# Nanobody recognition of a winged helix-turn-helix regulator

The target was a winged helix-turn-helix transcriptional regulator from Nitrosopumilus sp.

Target sequence, possibly a single domain: MALVCYHGEIPHKINQERANSILKTVLDLNRRKIIFCIKNEPKTISQISEETGLSISSVYRKIRKLDEKKLLFLSGNINLHKKREFRYKSKIRKVVVVFDKNSIDVKIYSN

Starting nanobody, numbered sequentially along the chain: QVQLVESGGGLVQAGGSLRLSCAASGYTSEVFVMGWFRQAPGKEREGVAAMGERSSNGLYADSVKGRFTISRDKGKNTVYLQMDSLKPEDTATYYCAADRMHNFDPDSAHWGQGTQVTVSS

Backbone model:
């Protein structure tokens, strides 16, 4: 089984546990909605809720889980005077899974 | 219901280093973002660094970028601030902060008691 993560054009081997964690994430309908929402640009919890139709509390729980799995980039400003919310962007850009000849190959492309 | 306890402050010469710690207890399931703020006498409290629960990166104020590093410990709900290349301008009371969803909203965020950092020339 080939388990590879790409950073641009440079492949890196990943272990089975990491690959399975990412696969389970992208196969979950609601987590996938969030990943698609934040794949191309960072967004706030409120923006994600509005765009996905998921409740604020549901987005919050899923974002915490994605962060626990180290699948998010965090951005934003911590200055109290600007009251800016944190923004989240997916580390996952693309996942390719190939079932072929009694094997499974997983290629993960990062942002 | 969430309690934050800071430690690690003290007196240090310019160019020196300190490491601050903050342990969260109580209903820690409501702690998502954690961070550090500081306040010098006669000045407003300002943000220093913040991170999510296990984010791959921290957020930093421009004045501390490259010198300070925020990190979090899995399982202890503890956030750290490694402060290197300290300057007299870094002298302040440092406060740990935690928030559920928003970037340290004054009405919803939890704050520690503060720890003093003094940098002498």
């Amino acid at each position: 089984m080939a388990l590879v993560c790409y950073h641009g054009e440079i492949p890196h081997k990943i272990n089975q546990e990491r690959a399975n964690s990412i696969l389970k994430t992208v196969l979950d309908l609601n987590r996938r909605k969030i990943i698609f929402c934040i794949k191309n640009e960072p967004k706030t919890i409120s923006q994600i809720s509005e765009e996905t139709g998921l409740s604020i509390s549901s987005v919050y729980r899923k974002i915490r889980k994605l962060d626990e799995k180290k699948l998010l980039f965090l951005s934003g400003n911590i200055n109290l005077h600007k009251k800016r919310e944190f923004r989240y962007k997916s580390k996952i850009r693309k996942v390719v899974v190939v079932f072929d000849k009694n094997s499974i190959d997983v290629k993960i492309y990062s942002n | 219901q969430v309690q934050l306890v800071e430690s690690g402050g003290g007196l240090v010469q310019a160019g020196g280093s300190l490491r601050l710690s903050c342990a969260a207890s109580g209903y820690t399931s409501e702690v998502f973002v954690m961070g550090w703020f500081r306040q010098a006498p006669g000045k407003e409290r300002e943000g220093v660094a913040a991170m999510g629960e296990r984010s791959s990166n921290g957020l930093y104020a421009d004045s501390v970028k490259g010198r300070f590093t925020i990190s979090r410990d899995k399982g202890k709900n503890t956030v750290y601030l490694q402060m290197d290349s300290l300057k007299p301008e870094d002298t302040a009371t440092y406060y740990c902060a935690a928030d559920r969803m928003h970037n340290f909203d004054p009405d919803s965020a939890h704050w520690g008691q503060g720890t003093q950092v003094t940098v002498s020339s």

All structures and binding effects described here were predicted rather than measured.

## 1. p.Arg100Asn

In the first step, p.Arg100Asn was predicted to harm binding relative to the starting baseline. Arg100, in the binder's CDR3, had rested against the target's Tyr60. The variant could not be placed reliably, but asparagine may have been too short to cover that aromatic ring.

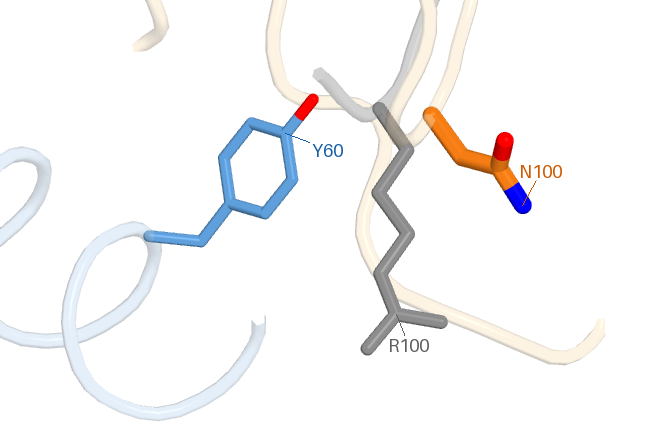
The p.Arg100Asn change beside Tyr60, with the old side chain gray, the new one orange and target residues blue. In every panel, a dashed line is a polar contact in that particular model; the description keeps to bonds found in a majority of the models.

## 2. p.Asn57Ser + p.Met101Asn

The binder was altered by p.Asn57Ser + p.Met101Asn, and its predicted grip loosened. CDR2's Asn57 had touched target Leu74 and hydrogen-bonded to its backbone, while CDR3's Met101 lay against target Ile56 and Tyr60. Shortening the first or making the second polar could have disrupted these contacts, but no dependable complex emerged.

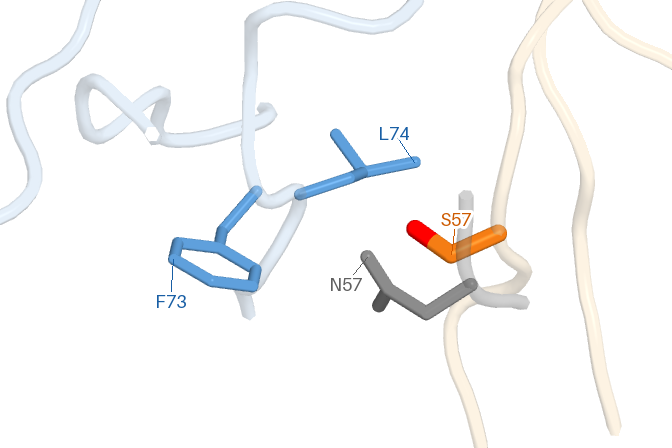
The p.Asn57Ser change near target Phe73 and Leu74.

## 3. p.Asn103Glu

In the computations, p.Asn103Glu weakened binding. Asn103 of CDR3 had contacted the target's Arg84 and Glu85. The new arrangement was uncertain; an added negative charge may have been unwelcome near Glu85, despite the neighboring arginine.

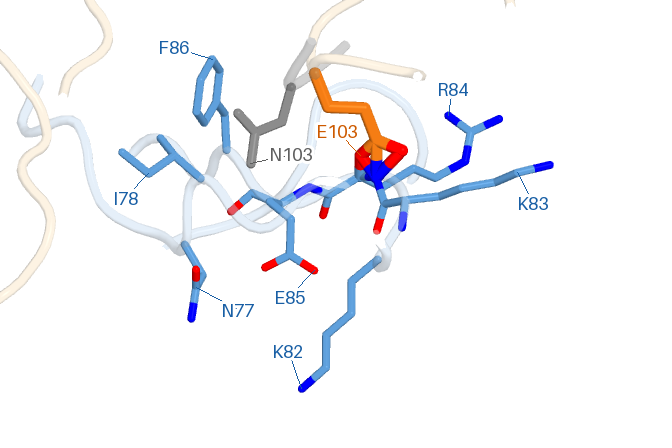
The p.Asn103Glu change near target Arg84, Glu85 and Phe86.

## 4. p.Phe32Tyr + p.Arg54Lys

Placed in the baseline, p.Phe32Tyr + p.Arg54Lys appeared unfavorable to predicted binding. CDR1's Phe32 had nestled among target Tyr60, Ile63, Arg64, Asp67 and Tyr88, where an extra hydroxyl might not fit. CDR2's Arg54 had touched target Glu68 and bonded through its backbone to Asp67, close to the like-charged Lys70. The variant had no trustworthy placement, and neither change could be singled out.

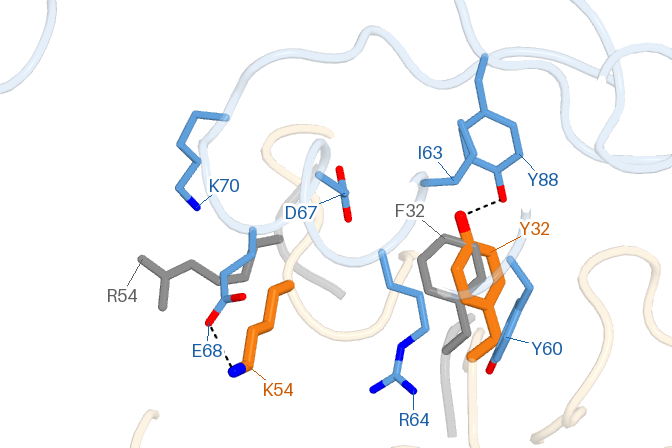
The p.Phe32Tyr + p.Arg54Lys changes among target Tyr60, Arg64, Asp67, Glu68 and Lys70.

## 5. p.Pro106Glu

Once p.Pro106Glu was in the sequence, predicted affinity was higher, and this became the baseline. Neither residue at this CDR3 position made a lasting target contact. The binder's framework Phe37 gained contact with target Ile78, while its Glu44 lost a hydrogen bond to His81 and its Asn103 left Glu85. Removing proline's backbone constraint may have let the loop settle differently, though the contacts gave no clear explanation.

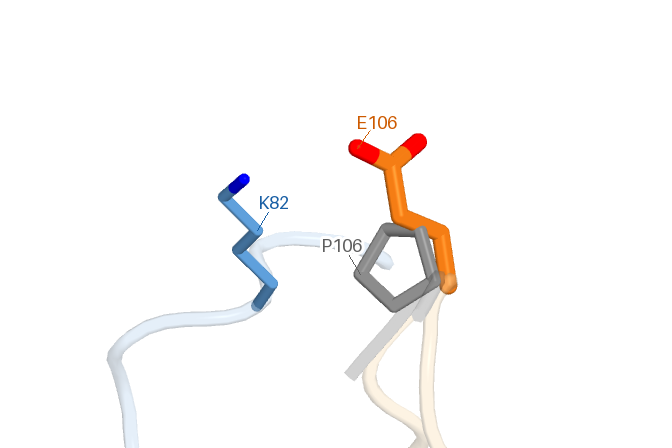
The p.Pro106Glu change with target Lys82.

## 6. p.Gly52Leu + p.Gly58Thr

For predicted binding, p.Gly52Leu + p.Gly58Thr was beneficial, and both CDR2 changes entered the baseline. Gly52 had only grazed target Asp67 and Leu74, whereas leucine lay against both and reached Phe86, plausibly filling a hydrophobic gap. Thr58 brushed target Leu74, where glycine had made no stable contact.

The nanobody also shifted. Its Arg54 formed a salt bridge with target Glu68 and its Asn57 bonded to the backbone of Leu72, while its Ser29 and Val31 lost backbone hydrogen bonds to Arg64. The benefit could not be assigned to either change alone.

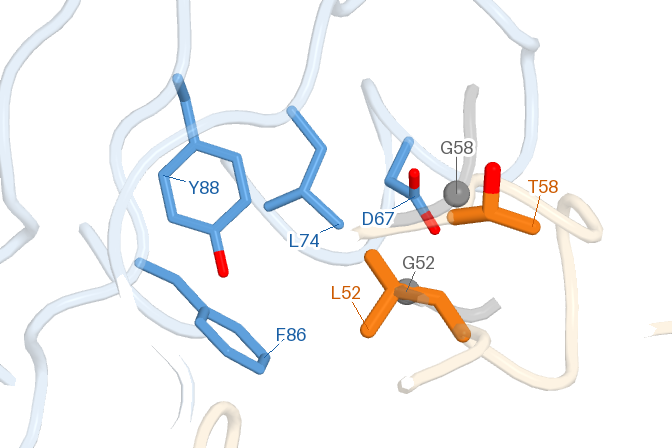
The p.Gly52Leu + p.Gly58Thr changes near target Asp67, Leu74, Phe86 and Tyr88.

## 7. p.Asn103Tyr

The binder received p.Asn103Tyr, and its modelled grip stayed about the same. Tyrosine leaned on target Phe86, as asparagine now did, so the ring found no new partner. Binder Leu59 lost contact with target Asn77, and binder Arg100 lost a backbone hydrogen bond to Tyr60. The baseline kept asparagine.

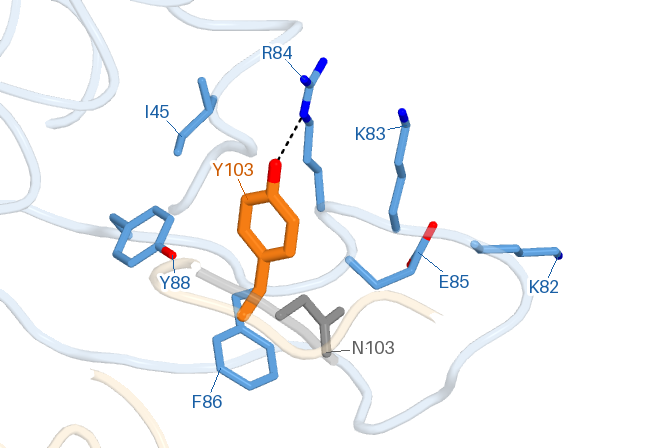
The p.Asn103Tyr change near target Arg84, Phe86 and Tyr88.

## 8. p.Leu52Phe + p.Arg100His

The pair p.Leu52Phe + p.Arg100His was predicted to weaken binding. Phe52 retained the target's Leu74 and Phe86 but lost Asp67. His100 merely skimmed target Arg64, without Arg100's backbone hydrogen bond to Tyr60. That bond had also vanished harmlessly in step 7, so a poorly fitting ring at either position seemed a likelier cause.

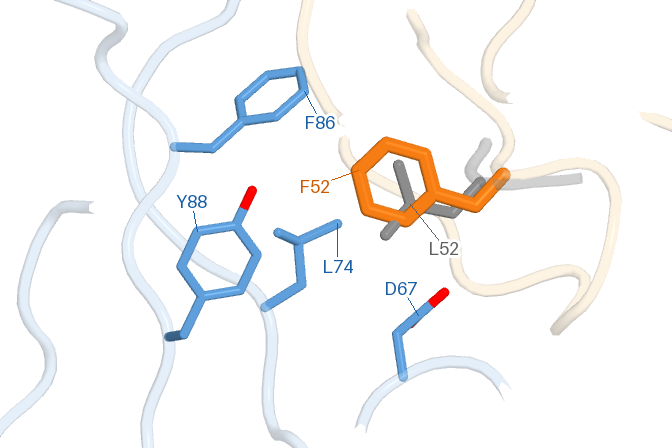
The p.Leu52Phe change near target Asp67, Leu74 and Phe86.

## 9. p.Asn103Ala

Within the baseline, p.Asn103Ala seemed inconsequential for predicted binding and was not retained. Alanine still touched target Phe86, although binder Arg100 again lost its bond to Tyr60. Position 103 apparently accepted neutral side chains of very different sizes, consistent with charge having been glutamate's problem in the earlier design.

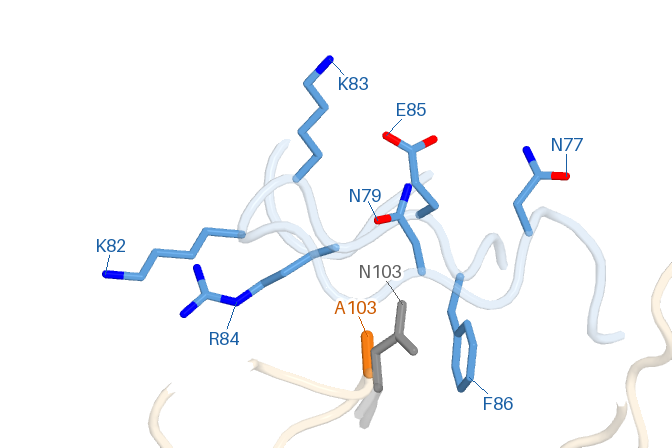
The p.Asn103Ala change near target Arg84, Glu85 and Phe86.

## 10. p.Leu59His

With p.Leu59His in the sequence, expected affinity was much lower. CDR2's Leu59 had covered the target's strand and loop from Leu74 through Ile78, together with Phe86. The variant could not be positioned with confidence. A flat, polar imidazole was probably a poor substitute for leucine on this largely hydrophobic patch.

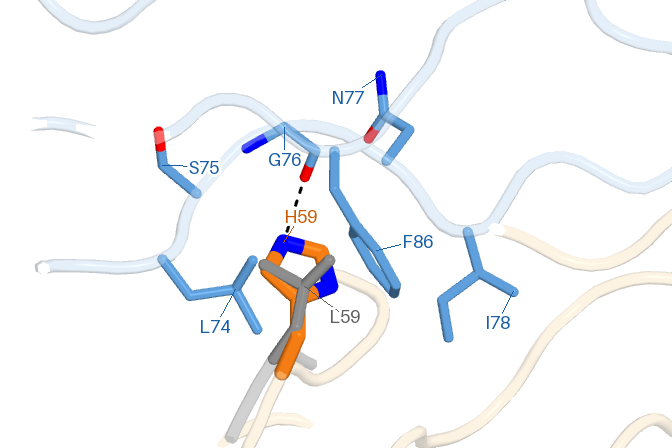
The p.Leu59His change beside target Leu74, Ile78 and Phe86.

## 11. p.Glu53Thr

For modelled binding, p.Glu53Thr was highly beneficial, and it joined the baseline. CDR2's Glu53 had by now lost its original salt bridge with target Arg64, and neither it nor threonine held a persistent contact. Elsewhere, binder Phe32 met target Asp67, and binder Met101 settled against Arg64 with a backbone hydrogen bond, while Arg100's bond to target Tyr60 disappeared. The effect seemed indirect, perhaps from removing an unpaired charge near the acidic Asp67 and Glu68 of the target.

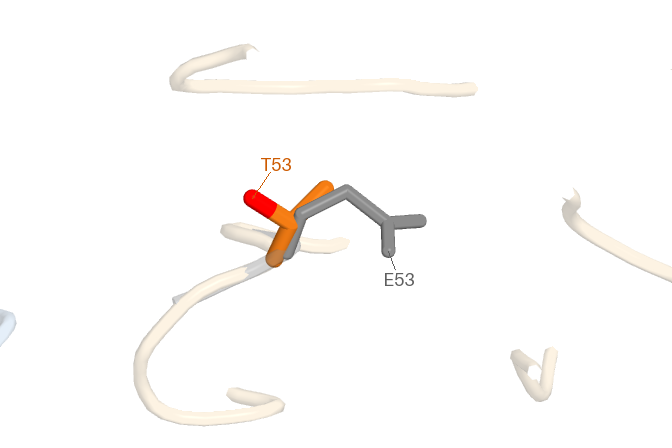
The p.Glu53Thr change, with no target residue near enough to draw.

## 12. p.Val33Ile

The binder was altered by p.Val33Ile, which loosened its computed grip. Both side chains at this CDR1 position touched target Phe86, but binder Leu52 lost its own contact with that ring, suggesting crowding. Binder Phe32 left target Asp67, and Met101 lost its bond to target Arg64. New contacts from binder His102 to Arg64 and Glu106 to His81 apparently did not compensate.

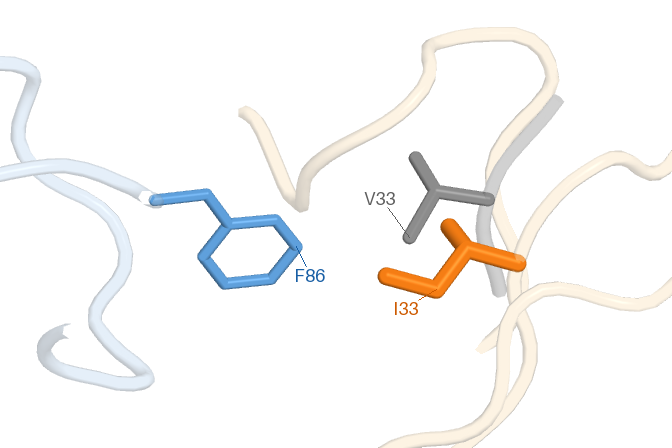
The p.Val33Ile change against target Phe86.

## 13. p.Thr58Trp

The computations indicated that p.Thr58Trp would greatly weaken binding. Tryptophan, like threonine, only brushed target Leu74. Farther away, binder Met101 lost its hold on target Arg64, and binder Asn103 lost a backbone hydrogen bond to Tyr60. The bulky indole may have disturbed the nanobody's seating, although its local contacts did not explain so large an effect.

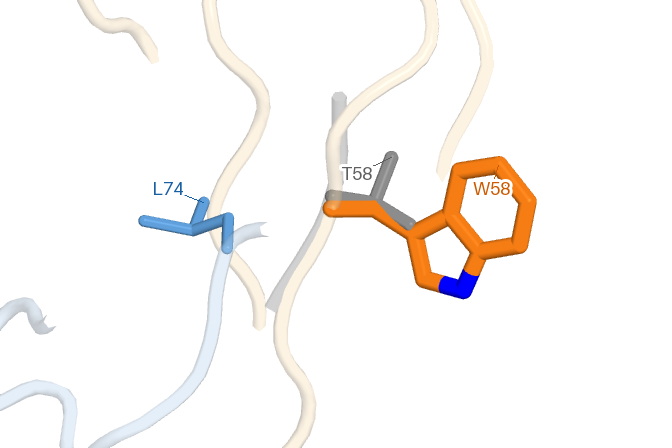
The p.Thr58Trp change near target Leu74.

## 14. p.Ser55Arg

Introduced into the baseline, p.Ser55Arg appeared strongly unfavorable to predicted binding. CDR2's Ser55 had sat against target Asp67 and hydrogen-bonded to it. Arginine can pair with aspartate, yet no reliable binding mode was found. The site probably suited a short hydrogen-bond donor, and the target's nearby Lys69 and Lys70 may have opposed a positive charge.

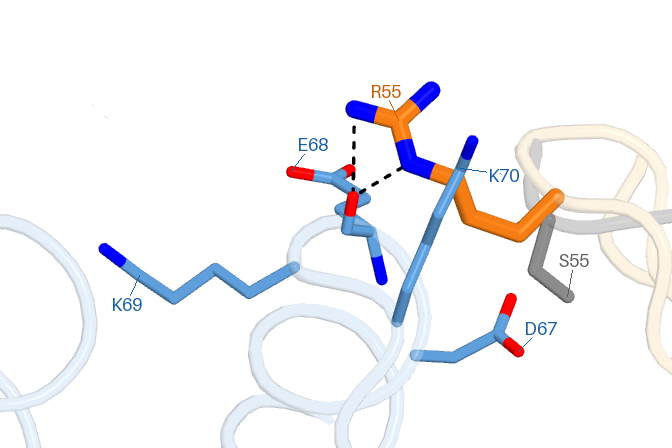
The p.Ser55Arg change near target Asp67, Glu68, Lys69 and Lys70.

## 15. p.Ser55His + p.Met101Tyr

Once p.Ser55His + p.Met101Tyr was present, predicted affinity was far lower. His55 touched target Lys70 instead of bonding to Asp67, and Tyr101 lay against target Tyr60 instead of holding Arg64. Binder Leu52 and Asn103 lost Phe86 and Tyr60, respectively, while a few contacts formed elsewhere, including binder His102 with target Ile45. Both changes gave up hydrogen bonds to the target's helix, so either could have contributed.

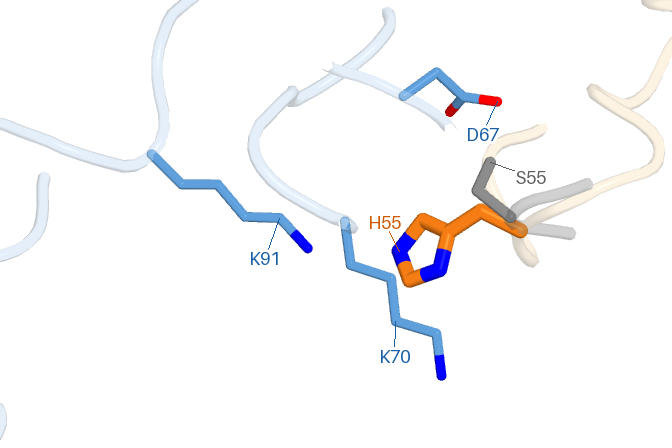
The p.Ser55His change near target Asp67, Lys70 and Lys91.

## 16. p.Arg54Asn

For predicted binding, p.Arg54Asn was harmful. Locally it looked attractive: asparagine removed a positive charge near target Arg64 and added a hydrogen bond while staying against Glu68. The backbone of binder residues 29 to 31 also bonded to Arg64. However, binder Met101 released Arg64 and Asn103 lost its bond to target Tyr60, suggesting that these CDR3 contacts were worth more than their replacements.

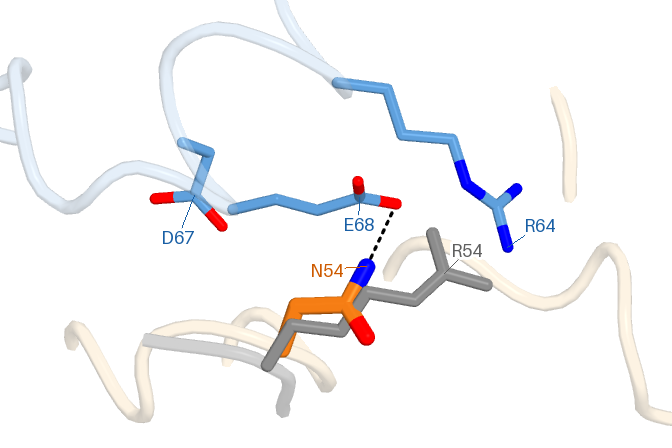
The p.Arg54Asn change near target Arg64, Asp67 and Glu68.

## 17. p.Leu59Lys + p.Met101Leu

The binder received p.Leu59Lys + p.Met101Leu, and its expected grip loosened sharply. Leu59 had covered the target's Leu74, Ile78 and Phe86, while Met101 had held target Arg64. The new complex was too uncertain to interpret. Burying lysine's charge on a hydrophobic surface would be costly, though this step alone could not separate the changes.

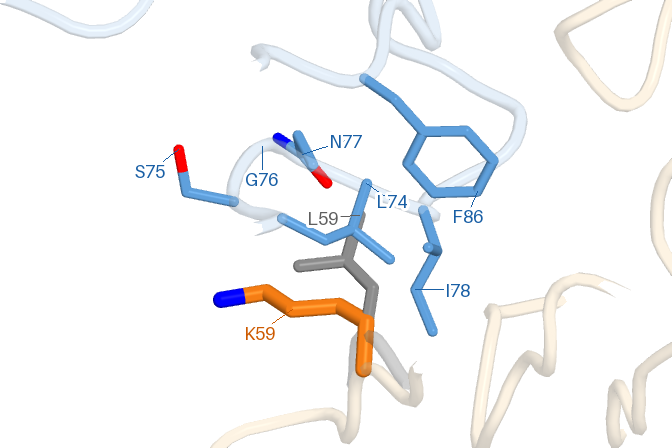
The p.Leu59Lys change beside target Leu74, Ile78 and Phe86.

## 18. p.Val33Leu

In the modelling, p.Val33Leu weakened binding. Leucine kept contact with target Phe86, but binder Leu52 again lost it, and binder Met101 left Arg64. The binder's Glu30 gained a backbone bond to target Arg64, and its Phe32 and Arg100 engaged Tyr60. Isoleucine and leucine had fared alike, suggesting that there was little room beyond valine.

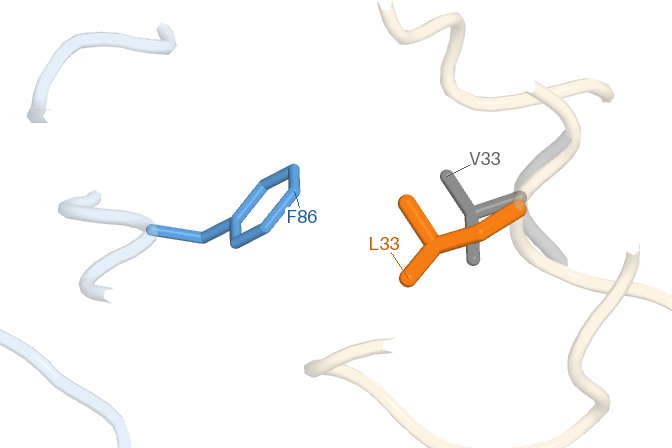
The p.Val33Leu change against target Phe86.

## 19. p.Met101Leu

Placed alone in the baseline, p.Met101Leu seemed inconsequential for predicted binding, and methionine stayed. Leucine preserved both the close contact with target Arg64 and the backbone hydrogen bond, as suited a nonpolar side chain of similar size. This pointed to p.Leu59Lys as the main liability in step 17.

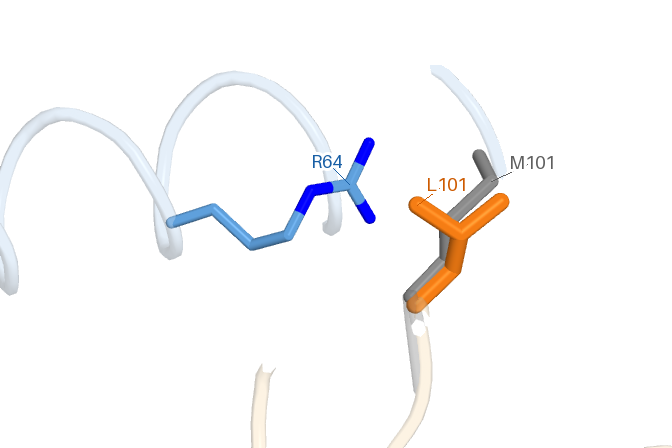
The p.Met101Leu change beside target Arg64.

## The final design and the target's preferences

The best design, reached in step 11, carried p.Gly52Leu + p.Glu53Thr + p.Gly58Thr + p.Pro106Glu. It was predicted to bind far better than the starting nanobody, with a confidently modelled interface.

Final sequence: QVQLVESGGGLVQAGGSLRLSCAASGYTSEVFVMGWFRQAPGKEREGVAAMLTRSSNTLYADSVKGRFTISRDKGKNTVYLQMDSLKPEDTATYYCAADRMHNFDEDSAHWGQGTQVTVSS

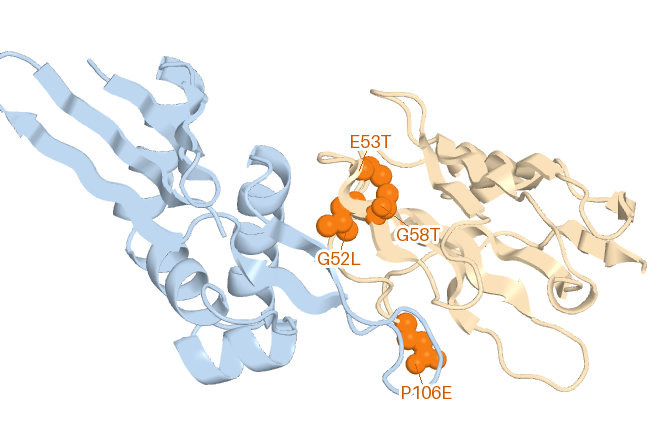
The final complex, with the target pale blue, the binder pale orange and side chains differing from the start as orange spheres.

The predictions favored closely fitted nonpolar cover for the target's Leu74, Ile78 and Phe86. The binder supplied it through Val33, Ala50, Leu52, Leu59 and Phe104. Enlarging Val33 was unfavorable, and variants with a polar or charged residue at 59 fared much worse.

Along the target's helix, the predictions favored short polar side chains at binder positions 55 and 57, both hydrogen-bonded to Asp67. Binder Phe32 lay against target Arg64 and Asp67, and arginine was preferred to asparagine at 54, beside Glu68. Methionine or leucine at binder position 101 held target Arg64, while binder His102 and Asn103 engaged Tyr60. In earlier baselines, position 103 had tolerated neutral replacements but not glutamate.

At the binder's margins, the predictions favored threonine over glutamate at 53 and glutamate over proline at 106, although neither position held the target directly. They argued against bulky residues at 55 and 58, and against gaining a local contact at the expense of CDR3's hold on the target's Tyr60 and Arg64.